# Design review: a nanobody against a Nonomuraea SH3 domain-containing protein

The target is an SH3 domain-containing protein from Nonomuraea, possibly a single domain of it.

Target sequence: MTRKPFLTRLGTVAATMVVLGASLSGQVQPAAAESAAAPTCRGWVHGNYDAGWDSIAKASYLKVGPYAVCGNIKYLRENTKVYFHCQRLNGYGHTWVYVRVEGTKKEGWVSFDNLEHWSANLIAHCDG

Starting nanobody, numbered sequentially along the chain: QVQLQESGGGLVQAGGSLRLSCAASGNTSGVYLTGWYRQAPGKEREFVAGIFRDGYTFYADSVKGRFTISRDNAKNTVYLQMNSLKPEDTAVYYCAVFKRLPGGRGSTYTYWGQGTQVTVSS

A model of the two together, with the target as the first chain:
């Protein structure tokens, strides 16, 4: 009697590049994660290195770390103003920005994809 | 739209080196980040290295000190120099560009190459 191994899927990232010929906008469909680095939510280097600011384009949470699975600090409504400290890539290669929320002392990480303006190349890097 | 073509993959013995190329064509204005990713059979695609438009680079911990990302703006090409290769580096390697357009609203466009196979024998 043979036992079929089950694939275990942890975390989902859409990843499919099925069509040859490059006419398709890239969409990545995830495979089961067996060796992906586990997200580390704390201990990321940051500093107040950037004088810029932006508005939240998509309502989302201010995070304790630069991953969606990390803990929430504060719900950020659309058009909430945030002051940049610095940007970095997380372990998935996604851009996150450490910010302070206007009118508060709350600081934390937001995904660049949730920010209004295109300025990633003008945001200071967290690692120096 | 952006078209990407990877090249430079192949079979190499452990401890060897390869250089991958990602040639970009089409409208590359607004590209702020180019990255290399890899996917081994049965595994999730994982980040390897990235280079921002301003030249700042970032690496996954598993490749730091062995891999170097670089860019030749005249050729519109990004490279991945892979040294001290290990069997664990065996995967299909993809380049990707991340592009934002003026006007904001959080719109990021991602374009992927078709991939190049890297196989590291022990």
């Amino acid at each position: 009697m043979t036992r079929k191994p089950f694939l275990t899927r942890l975390g989902t990232v859409a990843a499919t590049m099925v069509v040859l010929g490059a006419s398709l906008s890239g969409q990545v469909q995830p495979a089961a994660a067996e060796s992906a680095a586990a997200p580390t939510c704390r201990g990321w280097v940051h500093g107040n290195y950037d004088a810029g600011w932006d508005s939240i384009a998509k309502a989302s949470y201010l995070k304790v770390g630069p991953y969606a699975v990390c803990g929430n600090i504060k719900y950020l409504r659309e058009n909430t103003k945030v002051y940049f400290h610095c940007q970095r890539l997380n372990g998935y290669g996604h851009t996150w920005v450490y910010v302070r929320v206007e009118g508060t002392k709350k600081e934390g990480w937001v995904s660049f994809d949730n920010l209004e303006h295109w300025s990633a190349n003008l945001i200071a890097h967290c690692d120096g | 739209q952006v078209q990407l073509q990877e090249s430079g993959g192949g079979l190499v013995q452990a401890g060897g080196s390869l250089r991958l190329s990602c040639a970009a064509s089409g409208n590359t204005s607004g590209v702020y980040l180019t990255g290399w990713y890899r996917q081994a059979p049965g595994k999730e695609r994982e980040f390897v290295a990235g280079i921002f438009r301003d030249g700042y680079t970032f690496y996954a911990d598993s490749v730091k000190g062995r891999f170097t990302i670089s860019r030749d703006n005249a050729k519109n090409t990004v490279y991945l120099q892979m040294n001290s290769l290990k069997p664990e580096d065996t995967a299909v390697y993809y380049c990707a560009v991340f592009k934002r357009l003026p006007g904001g609203r959080g719109s990021t466009y991602t374009y992927w190459g078709q991939g190049t196979q890297v196989t590291v024998s022990s």

All structures and binding effects here are computed predictions, and none has been measured experimentally.

## 1. Binder position 32

The first variant puts aspartate in place of Tyr32, a CDR1 residue resting against target Phe112. It outperforms the starting design in silico and becomes the incumbent.

The pose shifts, bringing Asp32 against target Leu122. Binder Tyr37 gains a hydrogen bond to the backbone of target Gly93, while binder Gly106 loses its backbone bond with target Leu115. A short, polar side chain may let the nanobody settle more favorably.

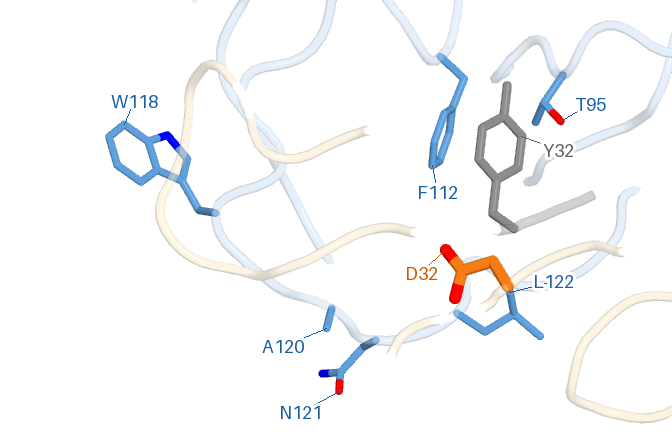
Aspartate in place of Tyr32 near target Phe112 and Leu122, with the old side chain gray, the new one orange and target residues blue. Each close-up shows one of several predicted models, with close polar atoms joined by dashes; some don't hold up in repeat predictions, and the text doesn't count them.

## 2. Binder position 104

Methionine goes in place of Gly104, whose backbone in CDR3 hydrogen-bonds to that of target His117. The substitution is predicted to weaken binding.

In the altered pose, Met104 only grazes target Glu116 and His117. Glycine allows backbone angles that other residues disfavor, and the loop may need that freedom.

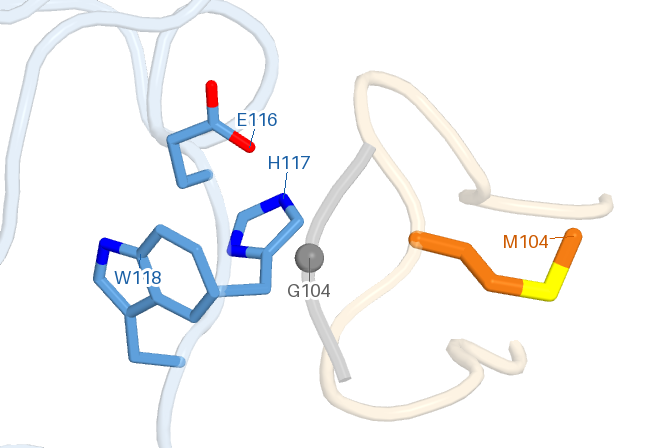
Methionine in place of Gly104, with target Glu116, His117 and Trp118.

## 3. Binder position 107

This variant has arginine in place of Ser107, a CDR3 residue in slight contact with target His117. It scores above the incumbent and replaces it.

Arg107 touches His117 just as lightly, so the contacts do not explain the gain. Longer-range attraction to target Glu116 is only a possibility.

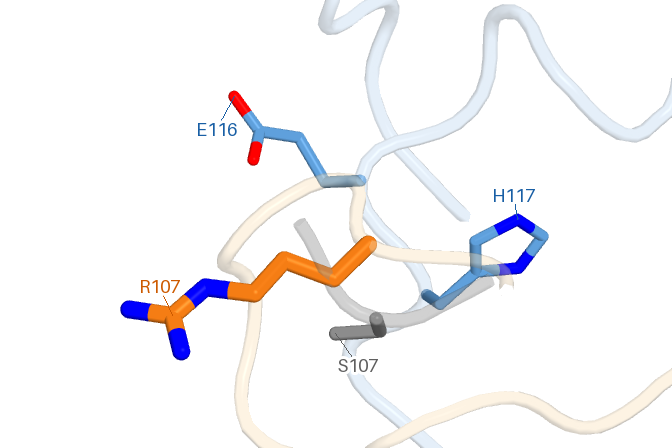
Arginine in place of Ser107, with target Glu116 and His117.

## 4. Binder position 106

Next comes leucine in place of Gly106, which makes a backbone hydrogen bond from CDR3 to the backbone of target Glu116. The result is a predicted loss.

Leu106 keeps that bond and adds packing against target His117, but the nanobody moves and its Tyr37 loses the bond to target Gly93. Making room for leucine may cost more than the packing returns.

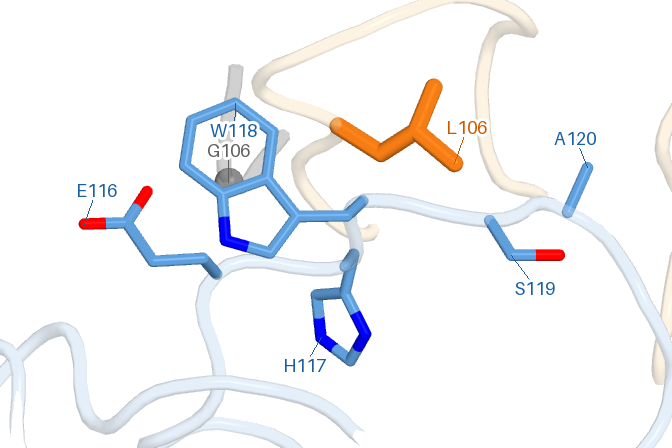
Leucine in place of Gly106, with target Glu116 through Ala120 and the old binder superimposed on the new pose.

## 5. Binder position 104

Phenylalanine is tried in place of Gly104, which in the incumbent brushes target Glu116, His117 and Trp118. The variant scores far below the incumbent.

Phe104 retains only a faint contact with Glu116. The ring finds nowhere to pack, and its bulk probably disturbs the loop.

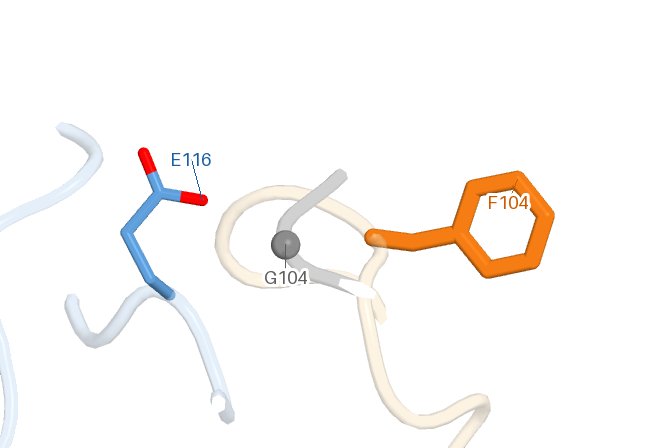
Phenylalanine in place of Gly104, with target Glu116 and the old binder superimposed on the new pose.

## 6. Binder position 101

The substitution is asparagine in place of Leu101, a CDR3 residue that scarcely reaches target His117. Predicted binding is about the same, and the incumbent stays.

Despite a change in pose, Asn101 is equally peripheral, suggesting that leucine's hydrophobic surface contributes little.

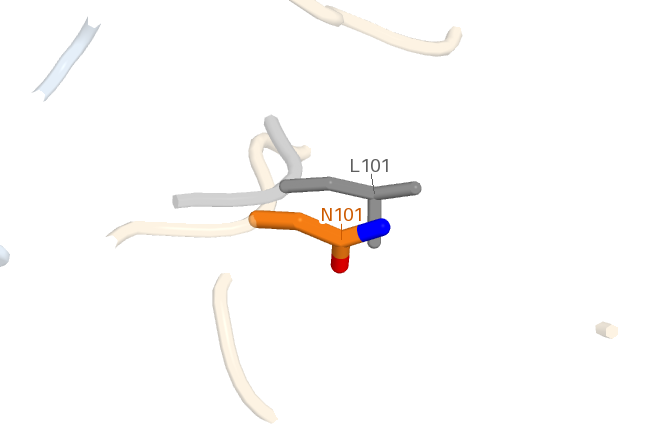
Asparagine in place of Leu101, with no target residue near enough to show.

## 7. Binder position 32

Here glutamate stands in place of Asp32, which lies against target Leu122. This is predicted to destabilize the complex severely.

Glu32 makes only glancing contact with target Ala120 and Leu122, and binder Phe52 also loses its packing on Leu122. The charge is unchanged, so the extra methylene is the likely problem: length appears critical here.

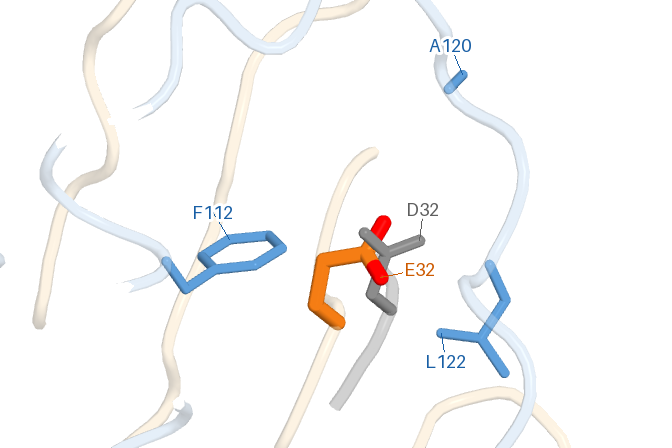
Glutamate in place of Asp32, with target Phe112, Ala120 and Leu122.

## 8. Binder position 109

Isoleucine goes in place of Tyr109, a CDR3 residue with no consistent target contact. The variant underperforms in silico.

Ile109 makes no consistent contact either. However, binder Arg100 loses its bond to the backbone of target Asn121, and binder Thr108 leaves target Phe112. The effect looks indirect, with tyrosine perhaps supporting the shape of CDR3.

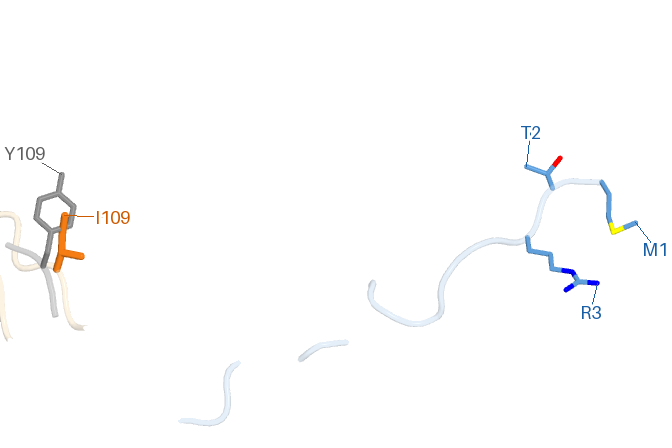
Isoleucine in place of Tyr109, with target Met1, Thr2 and Arg3.

## 9. Binder position 104

This variant carries arginine in place of Gly104, which sits lightly against target Glu116, His117 and Trp118. The model predicts weaker binding.

Arg104 packs against Trp118, but the pose changes. Binder Asp32, Tyr37 and Tyr56 lose contacts with target Leu122, Gly93 and Asp127, respectively. Aliphatic, aromatic and charged replacements all trail glycine, suggesting that a large side chain fits poorly whatever its chemistry.

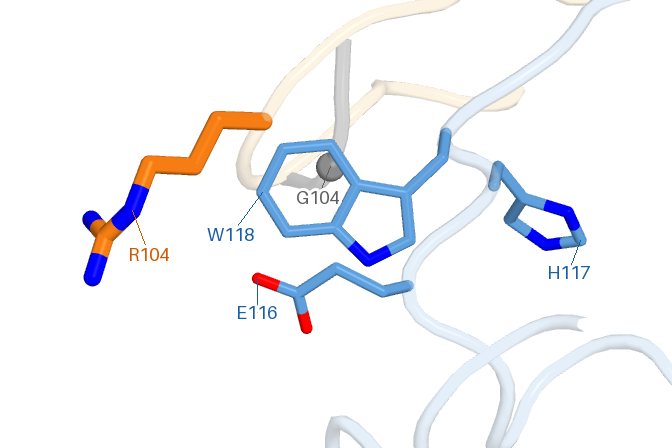
Arginine in place of Gly104, with target Glu116, His117 and Trp118.

## 10. Binder position 105

Asparagine is introduced in place of Arg105, a CDR3 residue bonded to target Glu116 through their backbones. It scores level with the incumbent and is not kept.

Asn105 preserves the bond, although the pose moves and binder Thr108 comes off target Phe112. A backbone interaction needs no particular side chain, which probably explains the tolerance.

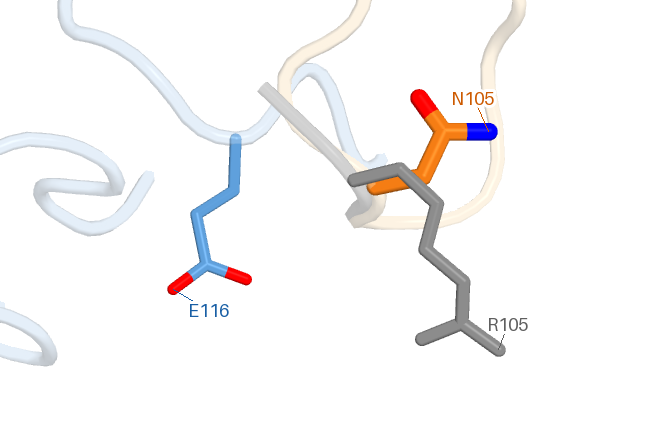
Asparagine in place of Arg105, with target Glu116 and the old binder superimposed on the new pose.

## 11. Binder position 58

In CDR2, glutamate goes in place of Phe58, which rests on target Leu89. The substitution is predicted to strengthen binding, making this variant the incumbent.

Glu58 packs against both Arg88 and Leu89 on this target strand and hydrogen-bonds to the Leu89 backbone. The pose adjusts, and binder Tyr56 loses packing on target Asp127. An acid plausibly suits the positive Arg88 and the available backbone better than a nonpolar ring does.

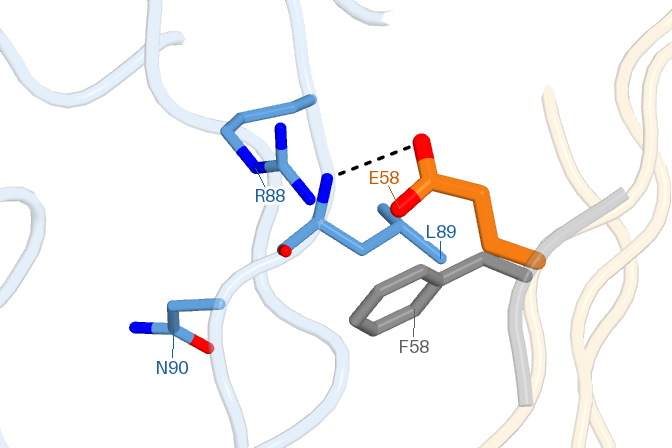
Glutamate in place of Phe58, with target Arg88, Leu89 and Asn90.

## 12. Binder position 101

Phenylalanine is tested in place of Leu101, still in marginal contact with target His117. There is no clear predicted gain or loss, so leucine remains.

Phe101 also just skims His117, apparently too far from the target to use its larger surface.

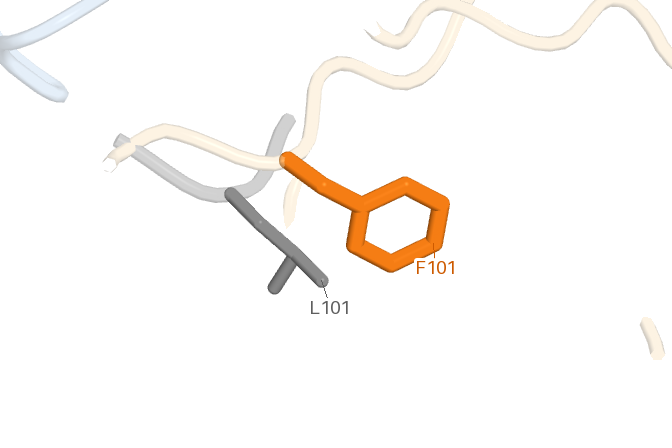
Phenylalanine in place of Leu101, with no target residue within drawing range.

## 13. Binder position 33

This variant puts phenylalanine in place of Leu33, a CDR1 residue packed against target Leu89. It scores below the incumbent.

Phe33 still meets Leu89, but in a shifted pose. Binder Arg100 and Arg105 gain hydrogen bonds to target His117 and Glu116, respectively. Meanwhile binder Glu58 loses its bond to Leu89, and binder Thr108 loses its contacts with target Phe112 and Asp113. The ring may be too large for this spot.

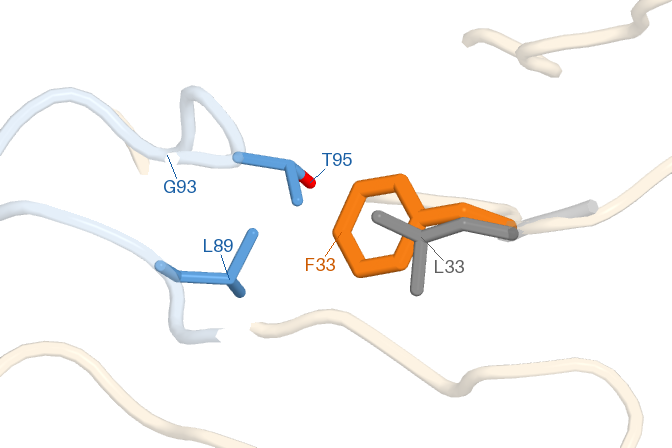
Phenylalanine in place of Leu33, with target Leu89, Gly93 and Thr95.

## 14. Binder position 56

Phenylalanine goes in place of Tyr56, a CDR2 residue that lies against target His125 and hydrogen-bonds to target Asp127. Predicted binding is essentially unchanged, and tyrosine is retained.

Phe56 packs against both residues without the bond. As the pose moves, binder Arg105 gains a backbone bond with target Glu116, and binder Thr108 loses packing on target Asp113. The hydroxyl seems dispensable when the ring remains.

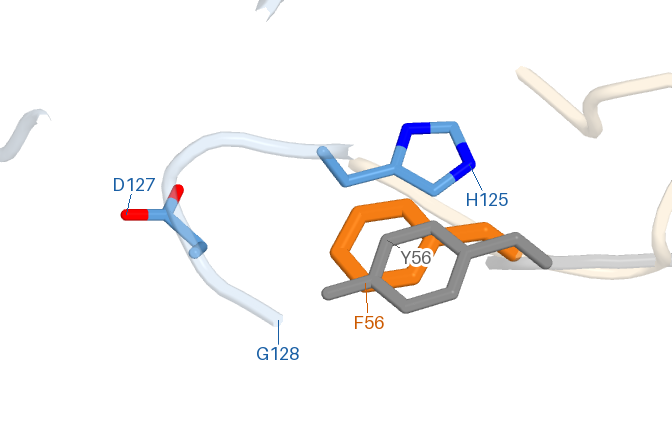
Phenylalanine in place of Tyr56, with target His125, Asp127 and Gly128.

## 15. Binder position 32

The substitution is isoleucine in place of Asp32, the CDR1 contact with target Leu122. It brings a predicted loss.

Ile32 turns to target Phe112, as the original tyrosine did, and the pose shifts. Binder Arg53 gains packing on target Ala120, and binder Arg100 bonds to the backbones of target Phe112 and Leu115. Yet binder Tyr37 and Tyr56 lose their bonds to target Gly93 and Asp127, and binder Phe52 leaves Leu122. A hydrophobic residue here may draw the nanobody into a less favorable arrangement.

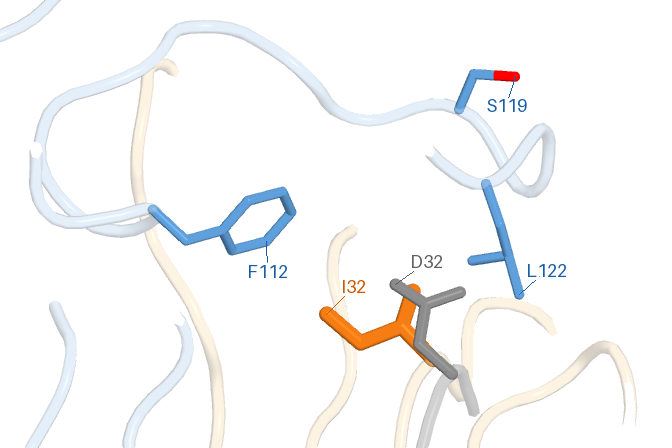
Isoleucine in place of Asp32, with target Phe112, Ser119 and Leu122.

## 16. Binder position 100

Glutamine is tried in place of Arg100. This CDR3 arginine packs against target Phe112, His117 and Ala120 and hydrogen-bonds to the backbones of target Ser119, Ala120 and Asn121. The variant performs on a par with the incumbent in silico and is set aside.

Gln100 keeps Phe112 and forms a hydrogen bond to His117, while binder Phe52 and Thr108 lose packing on target Leu122 and Asp113. The new bond may compensate, but the contacts do not fully explain why so much can be lost.

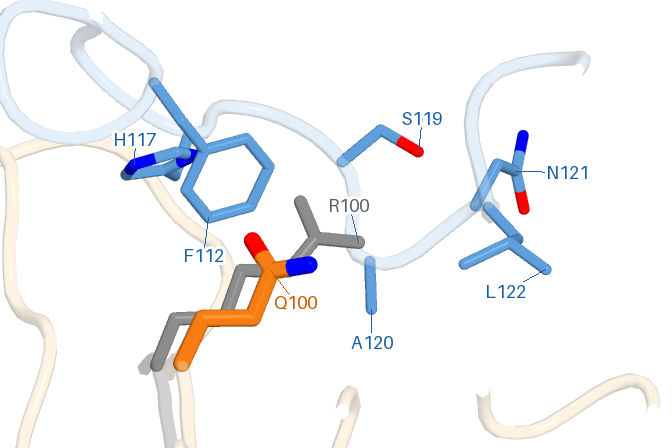
Glutamine in place of Arg100, with target Phe112, His117 and Ser119 through Leu122.

## 17. Binder position 58

Aspartate stands in place of Glu58, which packs against target Arg88 and Leu89 and bonds to the Leu89 backbone. The two designs score about equally, so glutamate stays.

Asp58 trades the backbone bond for a salt bridge with Arg88 and still touches Leu89. Binder Tyr56 regains packing on target Asp127, while binder Thr108 loses it on target Asp113. Either acid seems able to find a polar partner here.

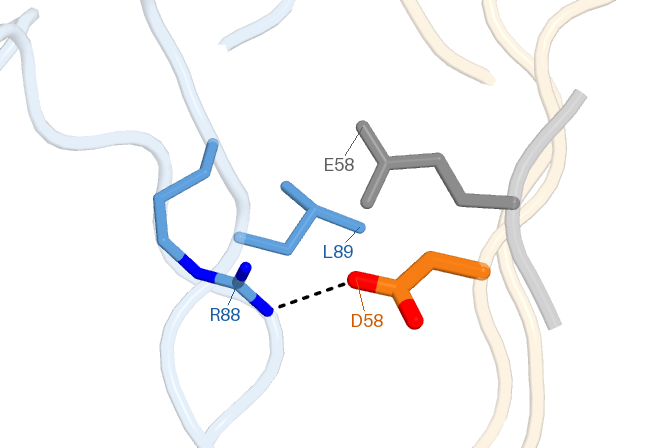
Aspartate in place of Glu58, with target Arg88 and Leu89.

## 18. Binder position 101

This variant has glutamate in place of Leu101, at the fringe of target His117. It leaves predicted binding about where it was and is not carried forward.

Glu101 remains on that fringe, though the pose shifts and binder Thr108 loses packing on target Asp113. Polar, aromatic and acidic replacements are all tolerated, as expected of a largely exposed position.

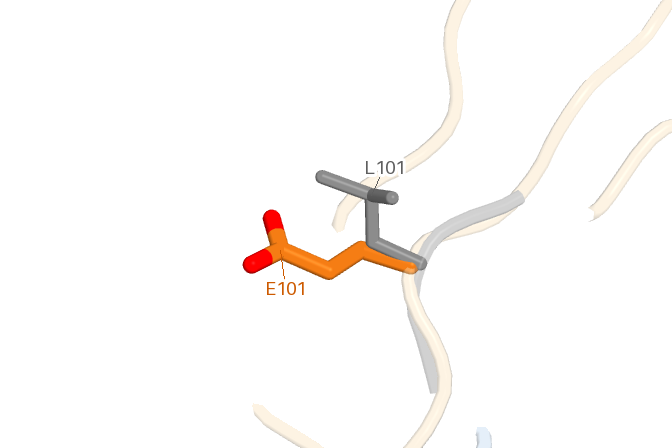
Glutamate in place of Leu101, with no target residue close enough to appear.

## The resulting design

The best design is variant 11, combining aspartate in place of Tyr32, glutamate in place of Phe58 and arginine in place of Ser107. It far outperforms the starting nanobody in silico, and its interface is predicted with confidence.

Final sequence: QVQLQESGGGLVQAGGSLRLSCAASGNTSGVDLTGWYRQAPGKEREFVAGIFRDGYTEYADSVKGRFTISRDNAKNTVYLQMNSLKPEDTAVYYCAVFKRLPGGRGRTYTYWGQGTQVTVSS

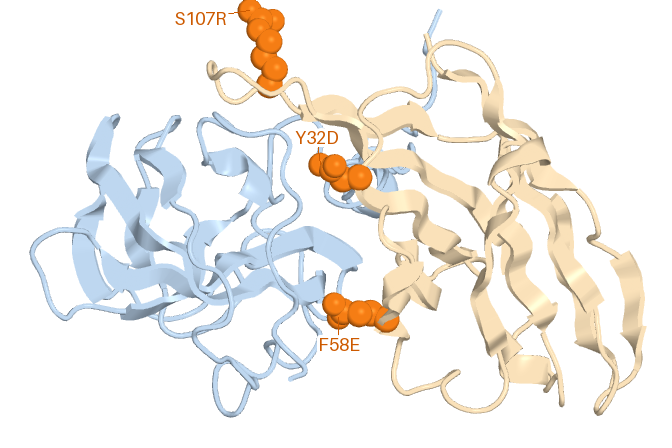
The final complex, with the target pale blue, the binder pale orange and the substituted side chains as orange spheres.

## What the predictions favor

Around target Leu89, the predictions favor hydrophobic packing from binder Leu33, Phe47 and Phe52, with leucine preferred to phenylalanine at 33. Binder position 58 suits either acid beside target Arg88. Binder Tyr37 bonds to the backbone of target Gly93, and every variant that loses this bond underperforms, though other contacts change too.

Target Leu122 and His125 are covered by binder Asp32 and CDR2 residues Phe52, Arg53, Asp54 and Tyr56. Position 32 favors short, polar aspartate over tyrosine, isoleucine and especially glutamate. Either tested aromatic ring serves at 56.

CDR3 grips target Glu116 through Trp118 largely by backbone hydrogen bonds, while binder Arg100 and Thr108 cover target Phe112. Arginine is favored over serine at binder position 107 for unclear reasons, and positions 100, 101 and 105 tolerate the replacements tried. Binder Glu44 lies near the like-charged target Glu34, a possible repulsion that remains untested.

The predictions argue against large side chains in place of binder Gly104 or Gly106, and against isoleucine in place of Tyr109. A new local contact is worth little when it displaces the rest of the nanobody.